# Fitting a helical minibinder to a Bro-N domain protein

The target is a Bro-N domain-containing protein from an unclassified Ferrovum, and the surface our binder covers is largely greasy. Aromatic and aliphatic side chains from its strands adjoin a hydrophobic stretch of helices, with acidic residues scattered among them. The 68-residue minibinder lays two helices across this surface.

Target sequence: MSNIIPFNFESHSIRVCLDETDAPWFNAKDVCGVLGYSNARKSVADHVDPEDVTKRDTLTEGGIQPTNHINESGLYALILGSNQPNAKKFKRWVNHDSTRSEGKSKTGRKSGPRT

Starting binder: LSEKKRKILEEYLQPLGEKIKEFLEARKELEKLSEEEAEEIYKILTEEFRKGVKEDHRRYRKALEALR

The predicted pose of the binder on its target:
């Protein structure tokens, strides 16, 4: 179980933990609260690739529960996806577009995704 | 999580938070502009944000490697 470190940002606190490679993972609900997203699950589903999301045990009002966490790429996708003129184009540019071979069906690649 | 890694993480998170705040504040100002003006300025904002975050990430990794 990873230690969770509060990261204070203005009047919000974003919970952060490290994975086995010391990569930071940010609590998605906390990030969405900072960004003004009203529905964190929908926002993550809309903007963040599934590989950039994971569940981590987090202390909530109802006790310790698994909650969505996003990595740095997911964080940038949420920030750039909220209320911007060319969100789709910028999202692809910033995130190294994990679907860059997407010219066909939307899916599938195991070594490069699949469907 | 060791205290050394915690401090290194905090040194990464502090400037990250400041950049996010500045980005969101600047984005609010874009709402006052025409679509064409906002798009051009938004490109600049995102480039500066991305560069700053990449530098912060690089420093974070270097600090972690130096810990060994």
């Amino acid at each position: 179980m990873s230690n969770i470190i509060p990261f204070n940002f203005e009047s919000h606190s974003i919970r952060v933990c490290l994975d086995e490679t010391d990569a930071p993972w940010f609590n998605a609900k906390d990030v969405c609260g900072v960004l003004g997203y009203s529905n964190a699950r929908k926002s993550v589903a809309d903007h963040v690739d599934p590989e950039d999301v994971t569940k981590r045990d987090t202390l909530t009002e109802g006790g310790i529960q698994p909650t969505n966490h996003i990595n740095e790429s997911g964080l940038y996708a949420l920030i750039l996806g909220s209320n911007q003129p060319n969100a789709k184009k910028f999202k692809r540019w910033v995130n190294h577009d994990s679907t860059r071979s997407e010219g066909k069906s939307k899916t599938g690649r195991k070594s490069g995704p699949r469907t | 999580l060791s205290e050394k890694k915690r401090k290194i993480l905090e040194e990464y998170l502090q400037p990250l938070g400041e950049k996010i705040k500045e980005f969101l504040e600047a984005r609010k100002e874009l709402e006052k502009l025409s679509e064409e003006e906002a798009e051009e300025i938004y490109k600049i904002l995102t480039e500066e944000f991305r560069k700053g975050v990449k530098e912060d990430h690089r420093r974070y990794r270097k600090a972690l490697e130096a810990l060994r």

None of these binders has been made or assayed, so structures and outcomes alike are predictions. Each mutant adds swaps to the running best, initially the starting binder. The swaps come in pairs, so an outcome belongs to both together.

## 1. Positions 13 and 21

Swapping leucine 13 to isoleucine and lysine 21 to isoleucine, both in the binder's first helix, is predicted to improve binding. Ile13 nestles against the target's Phe7, Val16 and Phe26, as leucine does. Ile21 keeps lysine's contact with target Phe9 but leaves target Glu10.

Nearby, binder Leu9 trades target Ile5 for Phe7, binder Glu10 also reaches Phe7, and binder Ile20 loses target Phe9. The helix may sit more snugly on the strands. This mutant becomes the running best.

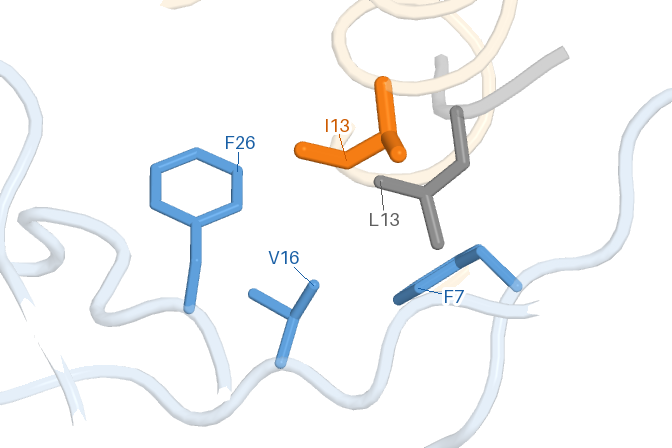
Leucine 13 to isoleucine beside Phe7, Val16 and Phe26, with the old side chain gray, the new one orange and target residues blue. The close-ups each come from a single predicted structure, whose polar contacts are dashed; the text goes by what most predictions agree on, which may be fewer bonds.

## 2. Positions 57 and 65

With histidine 57 to leucine and glutamate 65 to arginine in the second helix, computed binding drops sharply. Leu57 rests against target Glu72 but cannot make histidine's hydrogen bond to it. Neither residue at 65 has a lasting target contact. The binder shifts, and its Gln14 and Arg61 lose their hydrogen bonds to the target backbone, so the cost may extend beyond the swapped sites.

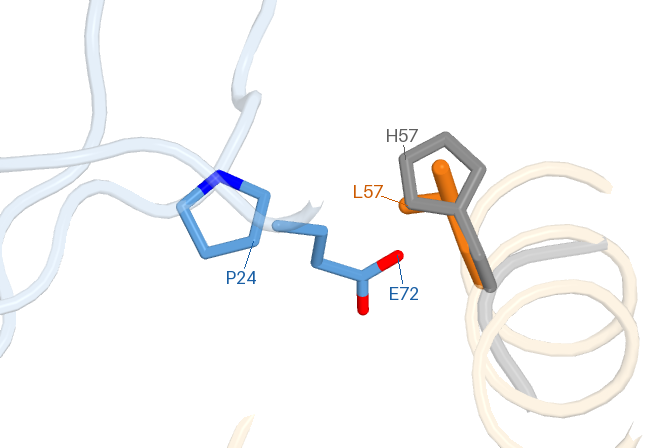
Histidine 57 to leucine near target Pro24 and Glu72, with the old binder overlaid on the new pose.

## 3. Positions 27 and 57

The mutant carrying arginine 27 to leucine and histidine 57 to asparagine ranks worse. Late in the first helix, Arg27 donates a hydrogen bond to the backbone of target Ile79, whereas leucine leans on target Asn83. Asn57 preserves the bond to target Glu72. The missing backbone bond is a plausible cause, though asparagine could also be an imperfect substitute.

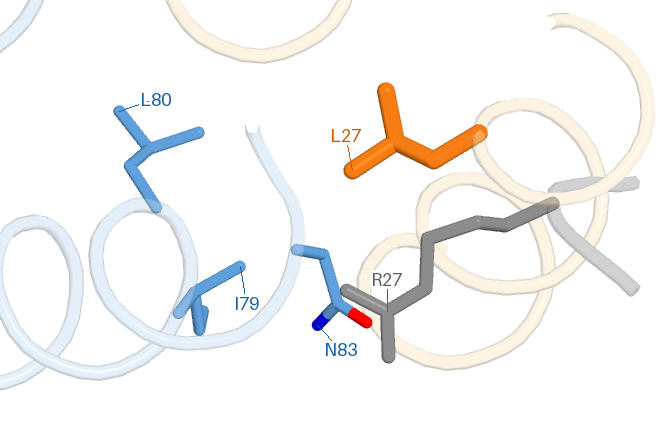
Arginine 27 to leucine, with target Ile79, Leu80 and Asn83.

## 4. Positions 13 and 49

Returning isoleucine 13 to leucine while changing phenylalanine 49 to leucine is expected to give a weaker binder. Position 13 keeps its partners, but binder Leu9 and Glu10 lose their recently gained contacts with target Phe7, hinting that isoleucine helps seat its neighbors. In the second helix, Phe49 spans target Tyr76 and Ile79, while the smaller leucine reaches only Tyr76.

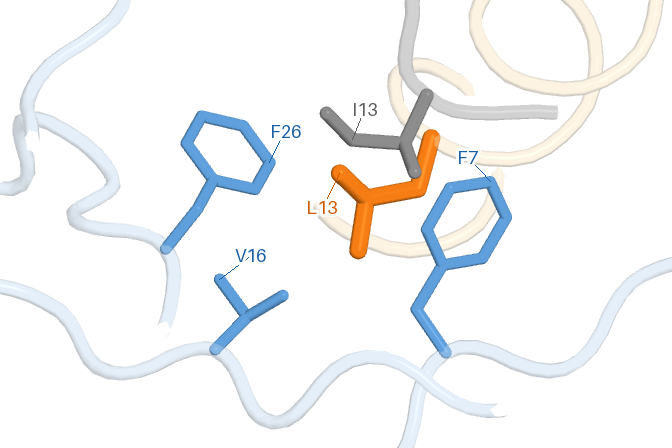
Isoleucine 13 to leucine against target Phe7, Val16 and Phe26.

## 5. Positions 50 and 57

Arginine 50 to lysine and histidine 57 to phenylalanine make the design less likely to bind, by the model. Lys50 lies against target Tyr76, which arginine only grazes. Phe57 meets target Pro24 and Glu72, but its ring offers the carboxylate no hydrogen bond. Binder Tyr12 loses its bond to Glu72 too, and the added packing may not repay stripping that acid of its polar partners.

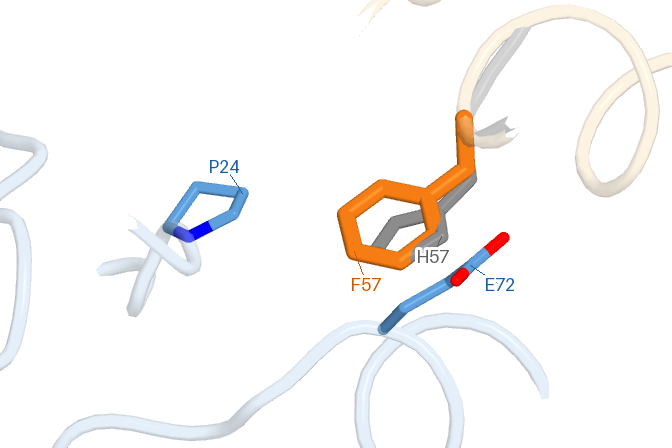
Histidine 57 to phenylalanine beside target Pro24 and Glu72, with the old binder superimposed on the new pose.

## 6. Positions 20 and 54

Changing isoleucine 20 to serine and lysine 54 to histidine ranks far worse. The model cannot place this mutant reliably, so its contacts are unknown. In the running best, Ile20 sits on the target's helical Leu75 and Ile79, while Lys54 has no consistent target partner. Small, polar serine would probably cover that greasy patch poorly.

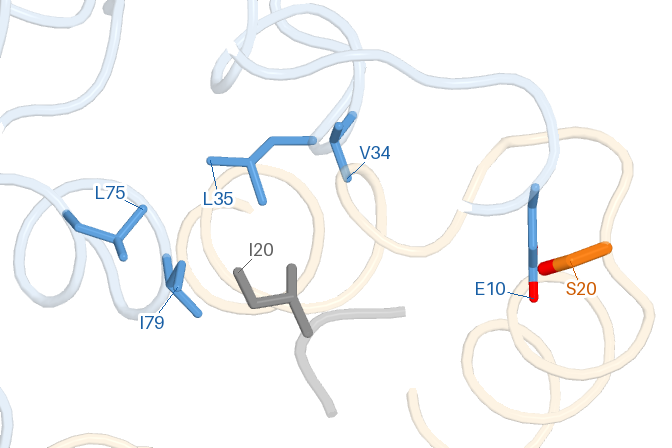
Isoleucine 20 to serine, laid onto the earlier pose near target Val34, Leu35, Leu75 and Ile79.

## 7. Positions 9 and 49

Leucine 9 to isoleucine, paired with phenylalanine 49 to tryptophan, is predicted to impair binding severely. No trustworthy bound arrangement emerges. Before the swaps, binder Leu9 fits against target Phe7, Val16 and Leu18, and binder Phe49 against target Tyr76 and Ile79. Both replacements are hydrophobic, so shape may be the trouble: isoleucine branches closer to the backbone, and tryptophan needs more room.

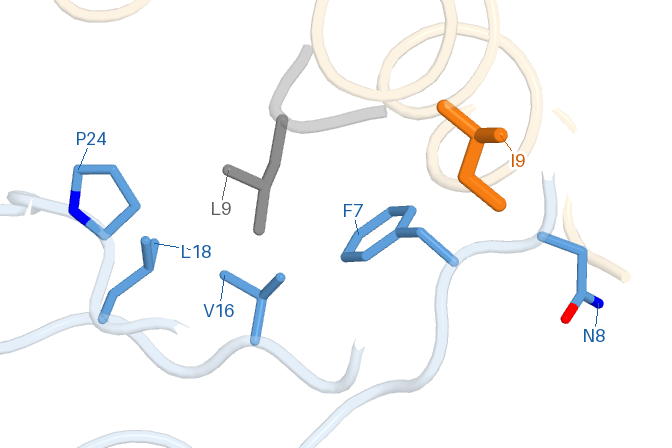
Leucine 9 to isoleucine, placed on the earlier pose beside target Phe7, Val16 and Leu18.

## 8. Positions 14 and 61

After swapping glutamine 14 to arginine and arginine 61 to leucine, computed binding goes down. The original residues, one on each binder helix, hydrogen bond to the target backbone at Asn8 and Thr21, respectively. Neither replacement holds a contact, and the binder moves, suggesting that these bonds help set its position.

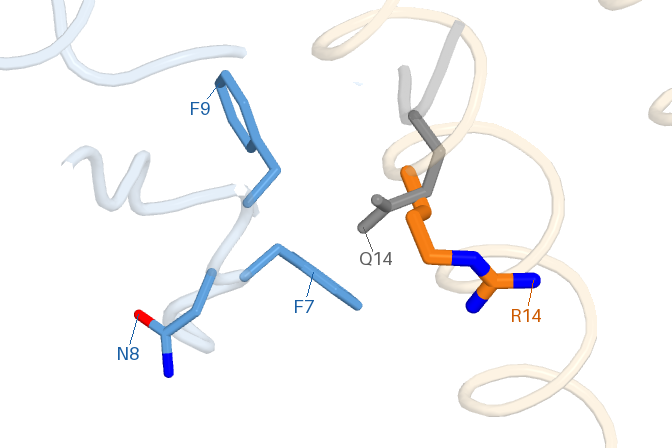
Glutamine 14 to arginine alongside target Phe7, Asn8 and Phe9.

## 9. Positions 5 and 42

Lysine 5 to arginine with tyrosine 42 to phenylalanine ranks worse. Early in the first helix, Arg5 retains the salt bridge to target Asp22 but lacks lysine's packing against that residue and Leu18. In the second helix, Tyr42 brushes target Leu80 and Gln84, whereas phenylalanine settles on target Phe90. Lysine's slender carbon chain may matter as well as its charge.

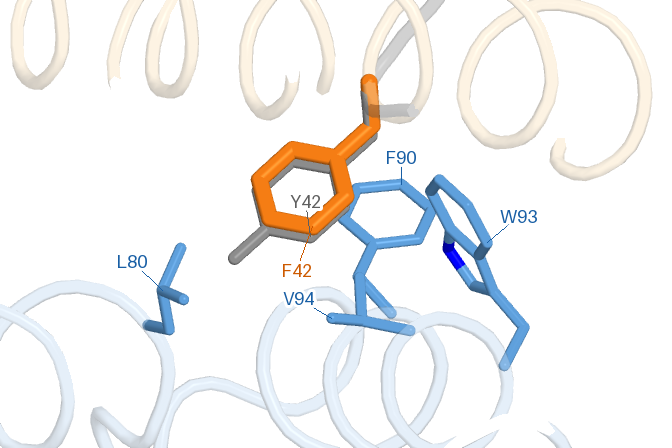
Tyrosine 42 to phenylalanine among target Leu80, Phe90, Trp93 and Val94, with the old binder overlaid on the new pose.

## 10. Positions 25 and 34

Glutamate 25 to arginine with serine 34 to glycine is expected to make a stronger binder. On the first helix, Glu25 has no stable target contact, but arginine forms a salt bridge with target Glu10. Loop position 34 stays off the interface either way. Pairing opposite charges is the natural explanation, although glycine's flexibility could contribute. Both swaps join the running best.

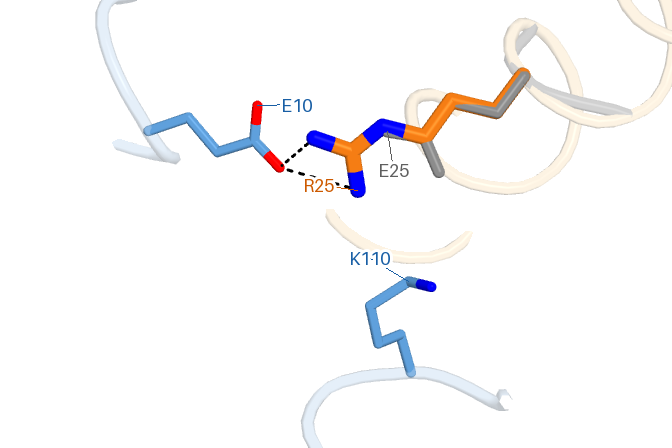
Glutamate 25 to arginine near target Glu10 and Lys110, with the old binder superimposed on the new pose.

## 11. Positions 18 and 59

Swapping glutamate 18 to alanine and arginine 59 to asparagine lowers computed binding. Neither original residue engages the target consistently. Ala18 just skims target Phe9, Asn59 remains uninvolved, and binder Val53 picks up target Tyr76. These contacts do not explain the decline.

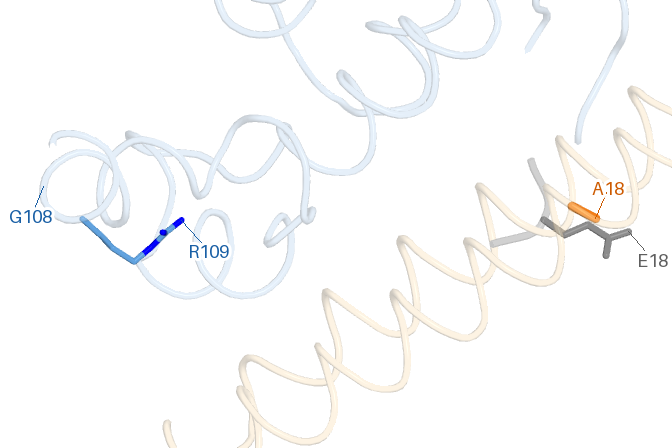
Glutamate 18 to alanine, with target Gly108 and Arg109.

## 12. Positions 21 and 57

With isoleucine 21 to arginine and histidine 57 to serine, the model finds binding much less likely. Ile21 makes only glancing contact with target Glu10 and Val34. Arginine lies along target Phe9 and forms a salt bridge with Glu10, but binder Arg25 loses its own bridge and the pose changes. The arginines may be competing for one acid. Ser57 still bonds to target Glu72, so that bond alone does not protect the ranking.

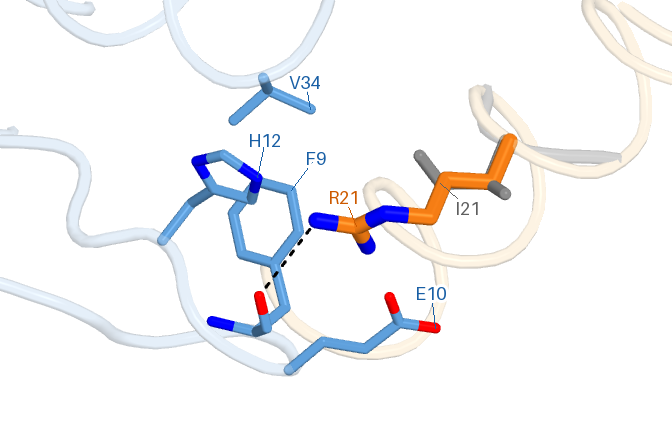
Isoleucine 21 to arginine near target Phe9, Glu10 and Val34, with the old binder laid onto the new pose.

## 13. Positions 49 and 61

Combining phenylalanine 49 to leucine with arginine 61 to methionine ranks far worse. Leu49 again keeps target Tyr76 and loses Ile79, while methionine cannot supply arginine's hydrogen bond to the backbone of target Thr21. The binder changes position, perhaps because its second helix is loosened at separate points.

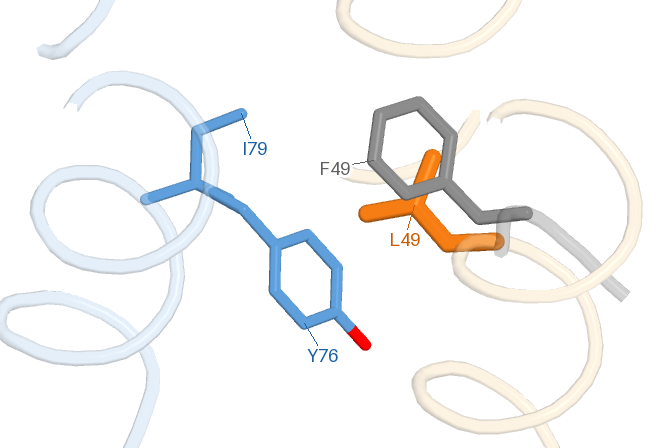
Phenylalanine 49 to leucine beside target Tyr76 and Ile79.

## 14. Positions 9 and 53

Leucine 9 to tyrosine and valine 53 to methionine are expected to yield a much weaker binder. Tyr9 gives up leucine's seat on target Phe7, Val16 and Leu18, merely brushing Ile5, Pro6 and Phe7. Met53 reaches target Glu72, Leu75 and Tyr76, where valine has no firm contact. The binder shifts, and its Lys5 no longer rests on target Leu18 and Asp22. Either larger side chain could be pushing it out of place.

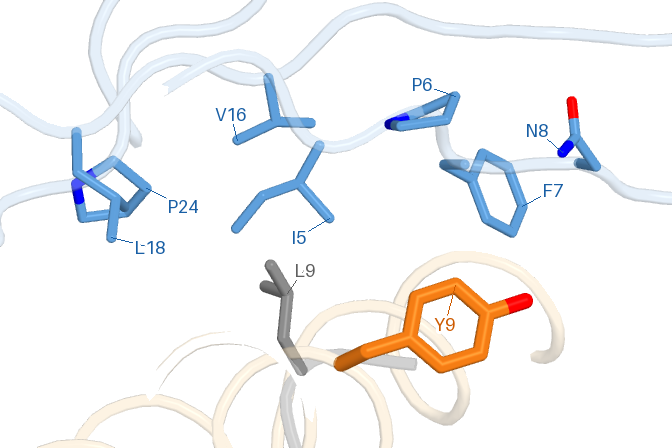
Leucine 9 to tyrosine among target Ile5, Pro6, Phe7, Val16 and Leu18.

## 15. Positions 15 and 26

Proline 15 to asparagine and alanine 26 to glycine, both in the first helix, are predicted to impair binding. Neither position holds onto the target before or after. Binder Leu16 gains target Leu75, but binder Arg6 leaves target Ile5 and binder Gln14 loses its bond to target Asn8. The effect may come through helix shape, since proline tends to bend a helix and glycine to loosen one.

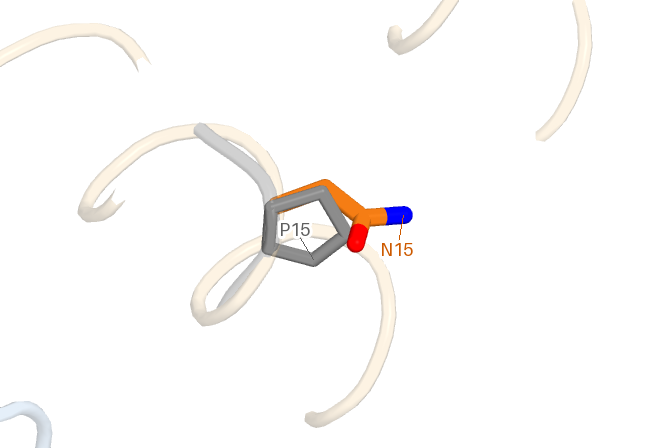
Proline 15 to asparagine, with the old binder overlaid on the new pose and no target residue close enough to draw.

## 16. Positions 24 and 25

Changing leucine 24 to phenylalanine and arginine 25 to isoleucine sends computed binding down. Leu24 touches both Val34 and Leu35 on a target helix, while the bulkier ring keeps only Leu35. Uncharged Ile25 forfeits the salt bridge to target Glu10. Either loss could account for the result.

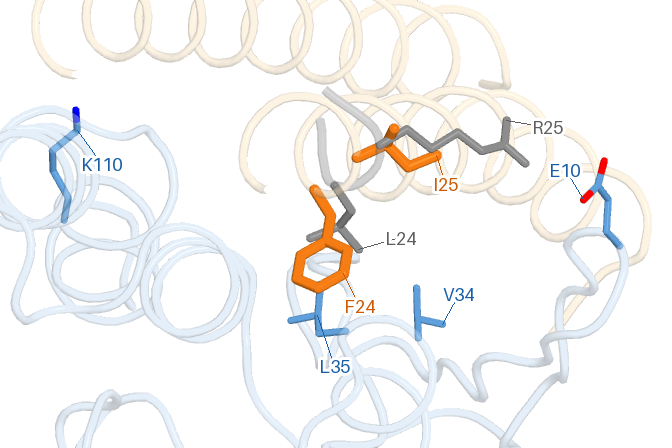
Leucine 24 to phenylalanine and arginine 25 to isoleucine, with target Glu10, Val34, Leu35 and Lys110.

## 17. Positions 24 and 46

Leucine 24 to phenylalanine, now with threonine 46 to alanine, ranks worse. Phe24 again misses target Val34. On the second helix, Thr46 sits against target Leu80, which the shorter alanine scarcely reaches. The binder resettles, gaining some contacts but losing its Gln14 bond to target Asn8. A poorer fit to the target's helices is a reasonable reading.

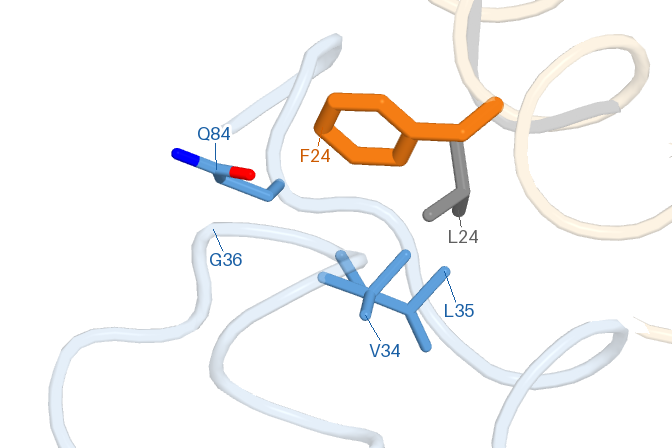
Leucine 24 to phenylalanine near target Val34, Leu35 and Gln84, with the old binder superimposed on the new pose.

## 18. Positions 9 and 24

Together, leucine 9 to tyrosine and leucine 24 to phenylalanine leave the design far less likely to bind, by the model. Its placement is too uncertain for contacts to be read. The original leucines grip the target's strands and its Val34 and Leu35, respectively, and the earlier mutants suggest that aromatic rings suit neither site.

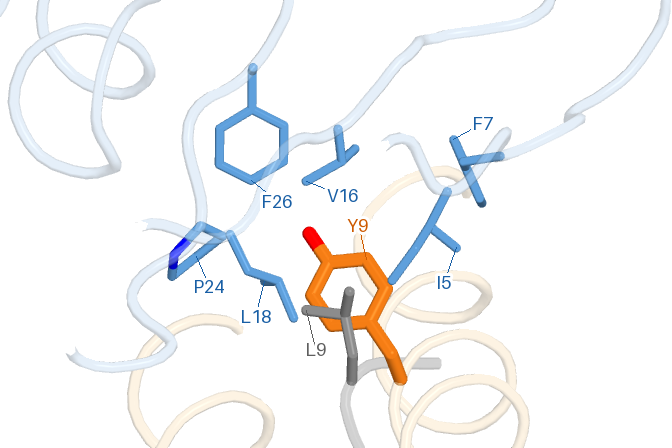
Leucine 9 to tyrosine, with target Ile5, Phe7, Val16, Leu18, Pro24 and Phe26.

## What the target wants

The best design overall is mutant 10, which ranks far better than the start. It carries leucine 13 to isoleucine, lysine 21 to isoleucine, glutamate 25 to arginine and serine 34 to glycine.

Final binder: LSEKKRKILEEYIQPLGEKIIEFLRARKELEKLGEEEAEEIYKILTEEFRKGVKEDHRRYRKALEALR

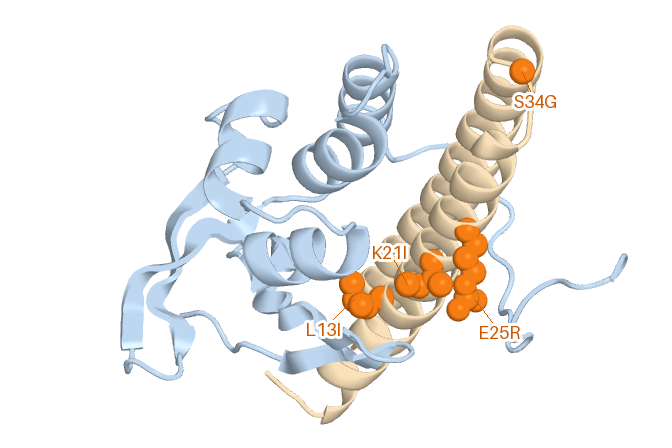
The final complex, with the target pale blue, the binder pale orange and side chains that differ from the start as orange spheres.

Although no swap is tested alone, the predictions favor a hydrophobic center with closely matched shapes. The binder's aliphatic Leu9, Ile13 and Leu16 cover the target's strands. Its Ile20, Phe23, Leu24, Thr46 and Phe49 cover the target's helices, with leucine preferred to a ring at 24, and phenylalanine to leucine or tryptophan at 49.

Around that center, they favor polar partners for the target's acids: binder Lys5 for Asp22, binder Arg25 for Glu10, and binder Tyr12 and His57 for Glu72. Every mutant replacing His57 ranks lower, even when the hydrogen bond survives. Hydrogen-bonding side chains at binder positions 14, 27, 60 and 61 hold the target's backbone.

The predictions argue against reshaping Leu9, putting a small polar residue at 20, trading backbone hydrogen bonds for greasy side chains, or crowding a second arginine onto target Glu10. They favor keeping the hydrophobic fit intact and matching the charges around it.